Side-chain preferences of a minibinder against a DUF982 protein

The target is a DUF982 domain-containing protein from Rhizobiaceae, and the sequence used may represent a single domain. Its site is a largely helical surface, with aromatic and aliphatic side chains lying beside charged residues and a loop.

Target sequence: MRQTAHFRPVGLASMGLGHYAVINSVWDAARTLLHEWPVDDGEDYFEAVKSCLDAIIGDLPPDEVRASFIRAAHEAGISVIEAAD

The starting binder, a helical protein of 94 residues: MAFEFFLEFLEEAKKSGKYRLAGLVIYRLANFLDQSPEEDEKFERFRNYIEKFKDKYSATNPSDFIRVVEENREEFEKLLDFAIDALKEYLKER

The two are predicted to dock like this:
Amino acid sequence: MRQTAHFRPVGLASMGLGHYAVINSVWDAARTLLHEWPVDDGEDYFEAVKSCLDAIIGDLPPDEVRASFIRAAHEAGISVIEAAD
Amino acid sequence: MAFEFFLEFLEEAKKSGKYRLAGLVIYRLANFLDQSPEEDEKFERFRNYIEKFKDKYSATNPSDFIRVVEENREEFEKLLDFAIDALKEYLKER
């Protein structure tokens, strides 16, 4: 059984679903980038997708996916809410 | 489970016409298959196909590959369809 890689939660506001989203796994980040993202060709967008792919195949720590995902959110104009460490 | 992830991305990218995204995913799939001990005839043919595509255009890194994909969409689409079919056949048998 494979488990989805997890990271510290990321809150996304102003998503197209009219509500607040909380993302805390590589798989959920990947699905969000694929299905619910307002842009599809930004440099940070592609880096976030690449990071998800790398993490799924074991080449990247989940925390680095989290970092790239946050940069992609900023690029797309999505408000990011980070929990305190 | 990685193969299901690749398939989901490739199918959505094709459906939405996001060929740069498809190129990124194809490149990473090829790298993953190079590292995998999995033996599968269609995956081996896919690896050969993408290597010929990369050699033809001297695409030595992901950024160059994505640029070449955008410049050669018709040819790339054949490679993309082949990859999708290979993934579907592999997952269907598993």
């Amino acid at each position: 059984m494979r488990q989805t890689a997890h990271f510290r939660p990321v809150g996304l506001a102003s998503m197209g679903l009219g509500h607040y989203a909380v993302i805390n796994s590589v798989w959920d980040a990947a699905r969000t980038l694929l299905h619910e993202w307002p842009v599809d060709d930004g440099e940070d967008y592609f880096e976030a997708v690449k990071s998800c792919l790398d993490a799924i195949i074991g080449d990247l720590p989940p925390d680095e996916v989290r970092a790239s995902f946050i940069r992609a959110a900023h690029e797309a104009g999505i408000s990011v809410i980070e929990a305190a460490d | 489970m990685a193969f299901e992830f690749f398939l989901e991305f490739l199918e959505e990218a094709k459906k939405s016409g996001k060929y740069r995204l498809a190129g990124l995913v194809i490149y990473r799939l090829a790298n993953f298959l190079d590292q995998s001990p999995e033996e599968d005839e269609k995956f081996e043919r896919f690896r050969n196909y993408i290597e010929k595509f990369k050699d033809k255009y001297s695409a030595t890194n992901p950024s160059d590959f994505i640029r070449v994909v955008e410049e050669n969409r018709e040819e790339f689409e054949k490679l993309l369809d082949f990859a999708i079919d290979a993934l579907k056949e592999y997952l269907k048998e598993r």

All structures and binding outcomes here come from computation, not measurement. Each variant is made from the current lead, initially the starting binder, and compared with it.

In F6W+E70R, binder Phe6 on helix 1 starts against target Leu53 and Ile57, while Glu70 on binder helix 4 has no stable contact. In summary, the prediction is a setback. Trp6 only grazes those partners, suggesting that the larger ring fits poorly, and Arg70 finds none.

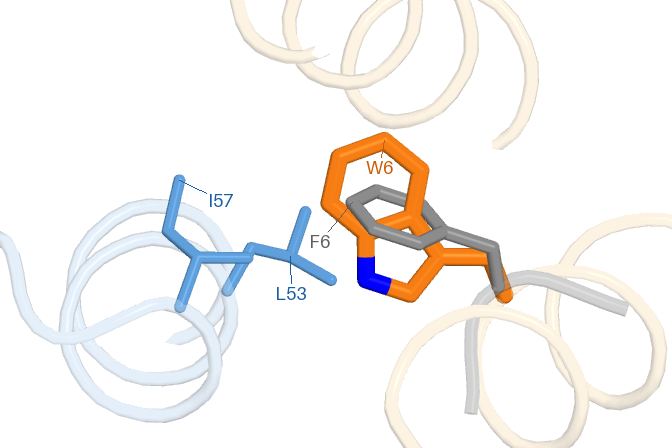
F6W beside target Leu53 and Ile57, with the old side chain gray, the new one orange and target residues blue. Dashes in these pictures mark polar contacts in a single prediction; only those that persist from model to model count as bonds in the text.

F5Y+P62R alters Phe5, which rests on target Trp27, Ala30, Leu53 and Ile56, and the unengaged Pro62 of helix 4. If these mutations are introduced, binding is predicted to improve, and the variant becomes the current lead. Tyr5 retains Trp27 and Ile56, while Arg62 forms a salt bridge with target Glu47, despite lying near target Lys50. The charge pair may help, but neither mutation is tested alone.

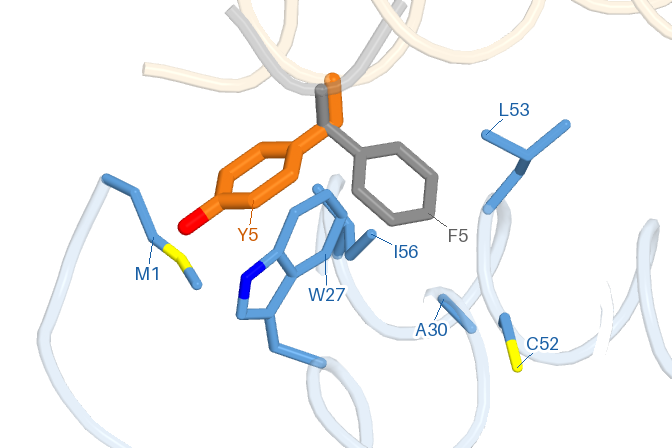
F5Y among target Trp27, Ala30, Leu53 and Ile56.

R20S+V25L+S63R+E70R changes helix 2, where Arg20 touches target Phe46 and Val25 touches target Leu53, and two unengaged helix 4 residues. This variant is kept as the current lead, with better predicted binding. Ser20 still meets Phe46 and Leu25 makes little contact, but Arg63 and Arg70 pair with target Glu43 and Asp41. Helix 4 probably now complements this acidic patch, although Arg70 did not engage it in the earlier background.

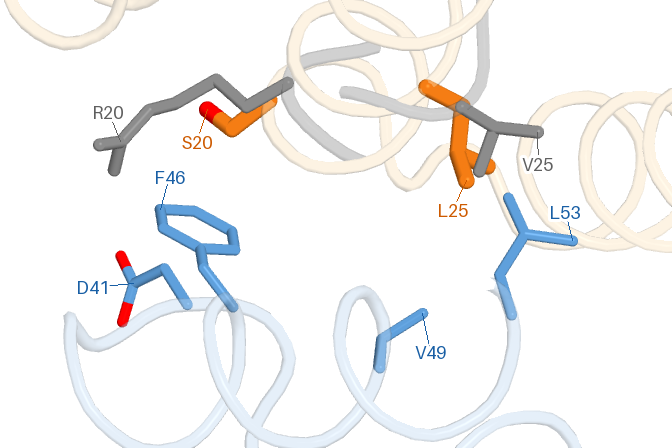
R20S+V25L near target Asp41, Phe46, Val49 and Leu53.

Y5F+E8L+F9W+F32K involves Tyr5 and Glu8, which both contact target Arg2 and Trp27, and Phe32, which touches target Ile57. Binder Phe9 spans target Trp27, Leu34, Val49, Leu53 and Ile56. Overall, the computed result is a large setback. The Glu8 salt bridge to Arg2 disappears, Lys32 scarcely reaches Ile57, and Trp9 loses Trp27, Leu53 and Ile56, so poorer hydrophobic packing is a likely contributor.

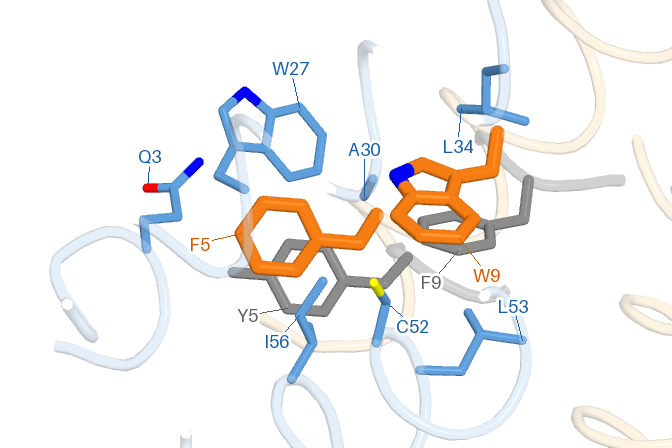
F9W+Y5F with target Trp27, Ala30, Leu34, Leu53 and Ile56.

E4L+Y5G+E8R+L21K replaces the unengaged Glu4, the same Tyr5 and Glu8, and Leu21, which lies on target Tyr45 and Val49. With these mutations, binding is expected to weaken sharply. The binder cannot be placed reliably, so contacts offer no explanation, although removing a ring and putting a charge against a hydrophobic surface are both plausible costs.

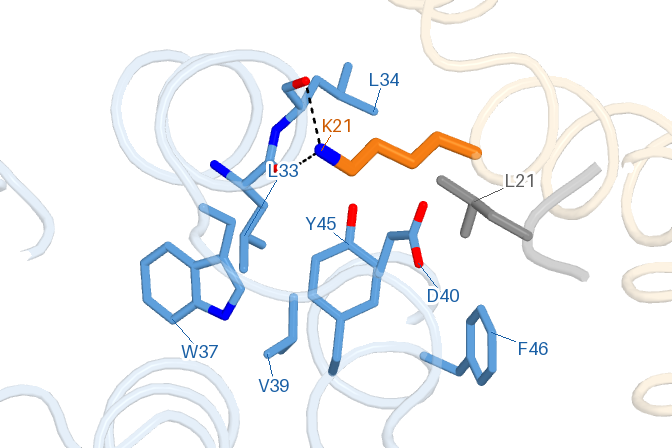
L21K with target Leu34, Trp37, Tyr45 and Phe46.

In E12T+K18R+L24M, Glu12 initially contacts target Leu34 and His35, and Leu24 touches target Phe46. Lys18, in a binder loop, hydrogen-bonds to the Leu34 backbone and rests on target Asp40. The variant is predicted to bind better and becomes the current lead. Arg18 hydrogen-bonds to the target backbone at Leu34, Trp37 and Val39, and also to Tyr45. Binder Met24 extends across target Phe46, Val49 and Lys50, while Thr12 keeps its packing but loses a hydrogen bond to His35. Arginine's multiple donors and methionine's flexible reach may both contribute.

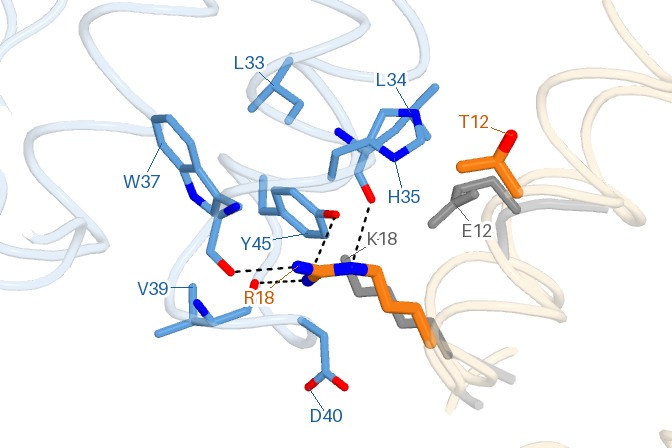
K18R+E12T beside target Leu34, His35, Trp37, Val39 and Tyr45.

E4A+E39K changes two binder glutamates, in helix 1 and a loop, that lack stable target contacts. The prediction amounts to a neutral change, and the current lead stays. Neither replacement engages the target, which probably explains the indifference.

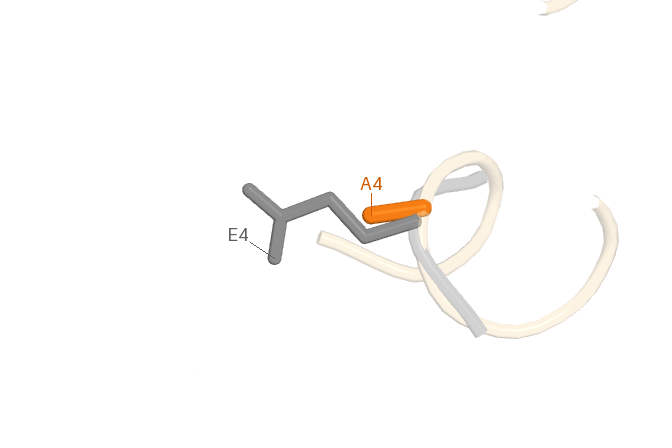
E4A, with no target residue close enough to draw.

L21V+R62I+I66K alters Leu21, on target Tyr45, Phe46 and Val49; Arg62, paired with target Glu43 and Glu47; and Ile66, on target Phe46. If these mutations are made, predicted binding weakens. Val21 keeps the same partners and Lys66 adds a hydrogen bond to the target Asp41 backbone. Ile62, however, trades its salt bridges for contact with Phe46, a possible source of the loss.

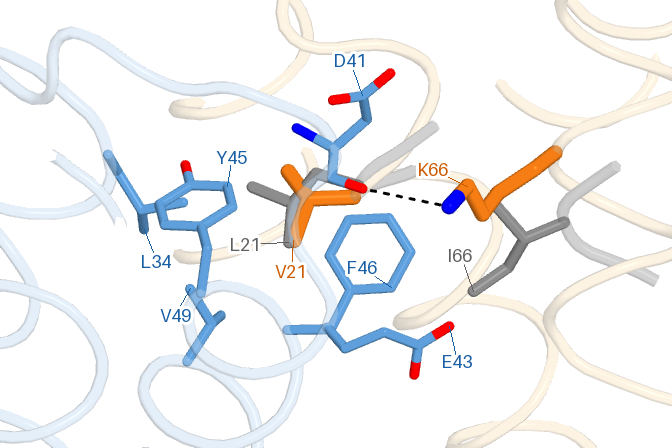
L21V+I66K near target Asp41, Tyr45, Phe46 and Val49.

S16W+R62Y+R63H+R70Y replaces Ser16, which brushes target Leu34, and the helix 4 arginines paired with target Asp41, Glu43 and Glu47. The variant is dropped, with far worse modelled binding. None of the new residues holds a contact, suggesting that the acidic patch favors positive charge over aromatic bulk.

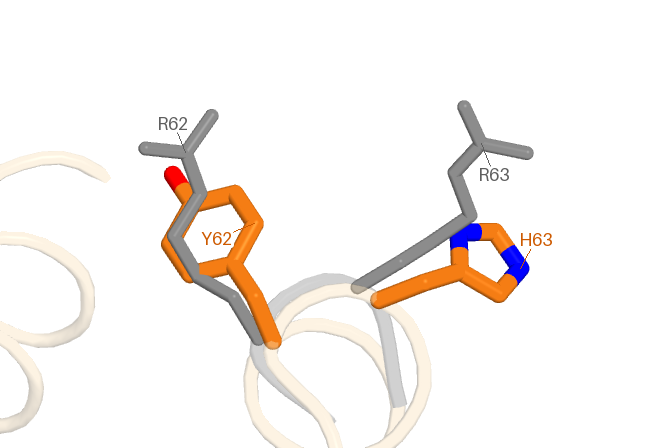
R62Y+R63H, with the old binder laid onto the new pose and no target residue close enough to draw.

In T12A+Y19L+D85N, only Thr12 begins at the interface, against target Leu34 and His35. On balance, the predicted change is neutral, and it is not carried forward. Ala12 retains only Leu34, so the His35 contact appears dispensable.

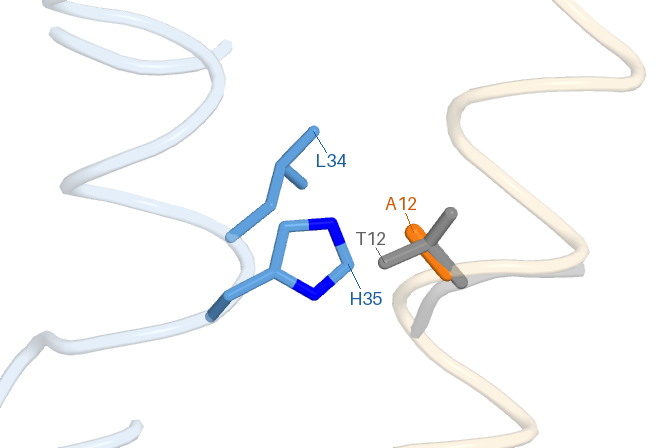
T12A beside target Leu34 and His35.

M1L+Y5H+F9L+R63L changes the binder's unengaged Met1, its Tyr5 and Phe9 on the hydrophobic patch around target Trp27 and Ile56, and Arg63, paired with target Glu43. Once these are introduced, computed binding weakens greatly. His5 loses target Ile57, Leu9 loses target Ala30, Val49 and Ile56, and the salt bridge goes. The smaller side chains probably leave the patch underfilled.

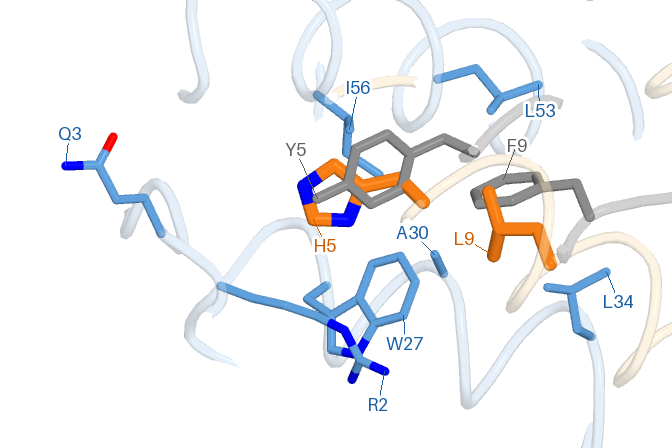
F9L+Y5H among target Trp27, Ala30, Leu34, Leu53 and Ile56.

Y5V+F9Q+G17H+R28K alters the same aromatic pair, along with Gly17, which skims target Asp40, and Arg28, which touches target Lys50 and pairs with Asp54. This variant is discarded, being predicted to bind far worse. Lys28 preserves the salt bridge and His17 remains peripheral, but Val5 reaches only target Leu53, and Gln9 only Leu34 and Leu53. Lost aromatic packing is again the likeliest cause.

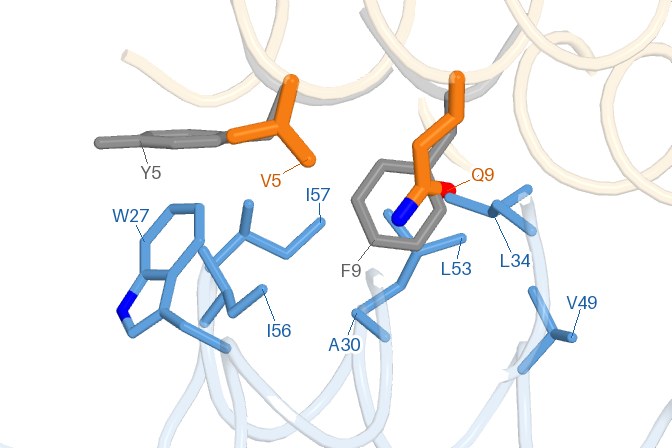
F9Q+Y5V with target Trp27, Leu34, Leu53 and Ile56.

A2E+G17A+R18K+I66V involves Ala2 on target Ile57, Gly17 near target Asp40, Arg18 with its hydrogen-bond network, and Ile66 on target Phe46. In sum, a setback is predicted. The other positions keep their partners, whereas Lys18 rests on Asp40 without the hydrogen bonds. This supports a specific role for arginine without isolating it.

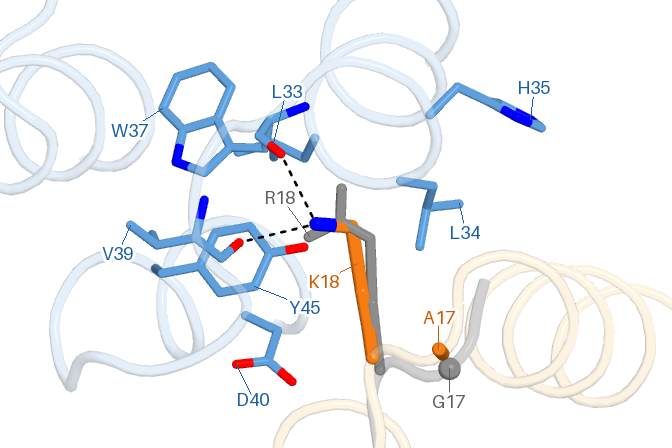
R18K+G17A near target Leu34, Trp37, Val39, Asp40 and Tyr45.

F9V+L21F changes Phe9, central to the hydrophobic contact, and Leu21, on target Tyr45, Phe46 and Val49. If both are introduced, binding is expected to fall steeply. Val9 merely brushes target Leu34, and Phe21 leaves Tyr45 and Phe46 for target Leu33 and Leu34. A ring on helix 2 apparently cannot replace the one removed from helix 1.

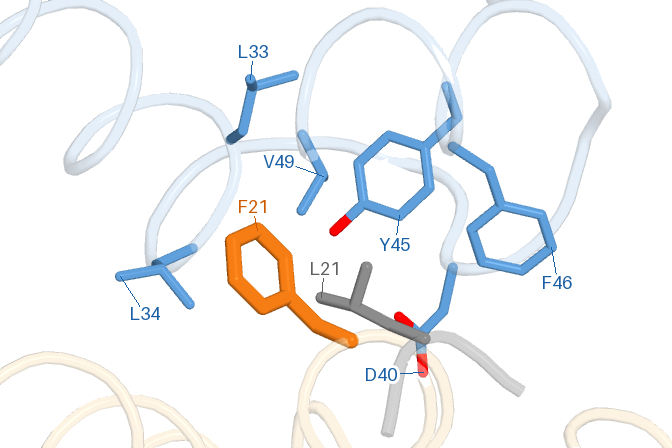
L21F among target Leu33, Leu34, Tyr45, Phe46 and Val49.

Y5D+R18D+R63L replaces Tyr5, on target Trp27, Ile56 and Ile57; Arg18, bonded to the target backbone; and Arg63, paired with target Glu43. The variant is set aside, with far worse predicted binding. No dependable arrangement emerges, although aspartate would plausibly suit neither a hydrophobic patch nor backbone carbonyls beside target Asp40.

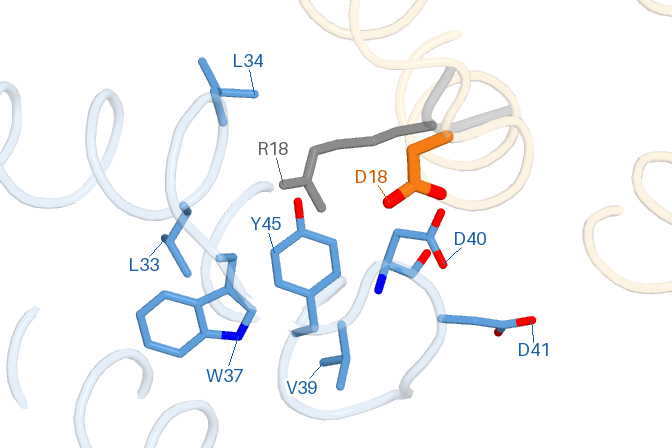
R18D, laid onto the earlier design's pose, near target Leu34, Trp37, Val39 and Asp40.

A2Q+F6Q+F9L+L21M alters Ala2 and Phe6, which share target Ile57, and Phe9 and Leu21, which share target Val49. The computed verdict is a large setback. Both glutamines make only glancing contact, and Leu9 keeps just target Trp27 and Leu53. New backbone hydrogen bonds from binder residues 19 to 21 to target Asp40 seem unable to offset the lost packing.

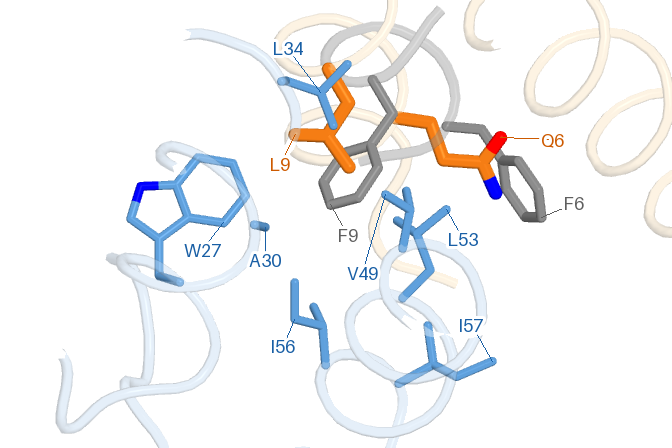
F9L+F6Q with target Trp27, Val49, Leu53 and Ile57.

Y5W+R18L+R28K changes Tyr5 beside target Trp27, Arg18 at the target loop, and Arg28 opposite target Asp54. With these in place, predicted binding is much weaker. The complex is too uncertain for its contacts to be interpreted, though a leucine side chain cannot supply arginine's hydrogen bonds.

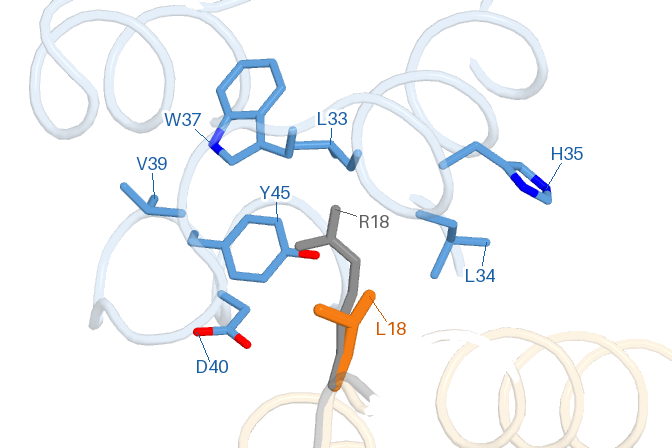
R18L, laid onto the earlier design's pose, near target Leu34, Trp37, Val39 and Tyr45.

M1S+R63K replaces the binder's unengaged Met1 and its Arg63, paired with target Glu43. The variant shows no clear predicted gain or loss, and the current lead stays. Lys63 hardly reaches Glu43, while binder Ser20 gains a hydrogen bond to target Asp41, so this salt bridge may be dispensable or compensated.

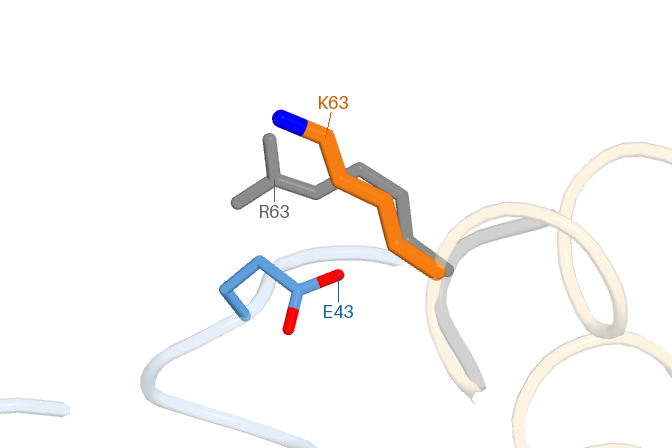
R63K beside target Glu43.

The best design overall carries F5Y+E12T+K18R+R20S+L24M+V25L+P62R+S63R+E70R. Its interface is modelled with confidence, and it is predicted to bind far better than the starting binder.

Final sequence: MAFEYFLEFLETAKKSGRYSLAGMLIYRLANFLDQSPEEDEKFERFRNYIEKFKDKYSATNRRDFIRVVRENREEFEKLLDFAIDALKEYLKER

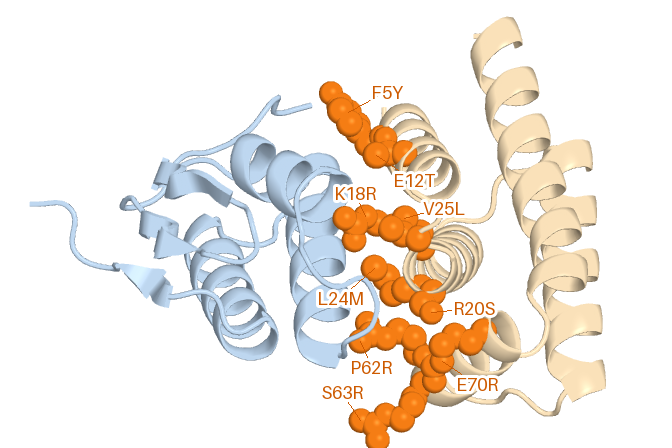
The final complex, with the target pale blue, the binder pale orange and side chains that differ from the start as orange spheres.

The predictions favor a binder that covers the target's hydrophobic patch, formed by residues including Trp27, Leu34, Leu53 and Ile57, with tyrosine at position 5 and phenylalanine at 6 and 9. Binder Leu21 and Met24 extend this packing over target Phe46 and Val49. Arginine is favored at position 18, for hydrogen bonds to the target backbone and Tyr45, and at 62, 63 and 70, facing target Asp41, Glu43 and Glu47, although lysine is tolerated at 63. Binder position 12 accepts alanine, and several positions outside the interface change with little predicted effect.

Because the mutations came in groups, these individual preferences remain inferences. Taken together, the predictions argue against shrinking the helix 1 aromatics or enlarging them to tryptophan, placing charge on the hydrophobic face, replacing Arg18, and stripping helix 4 of its positive charge.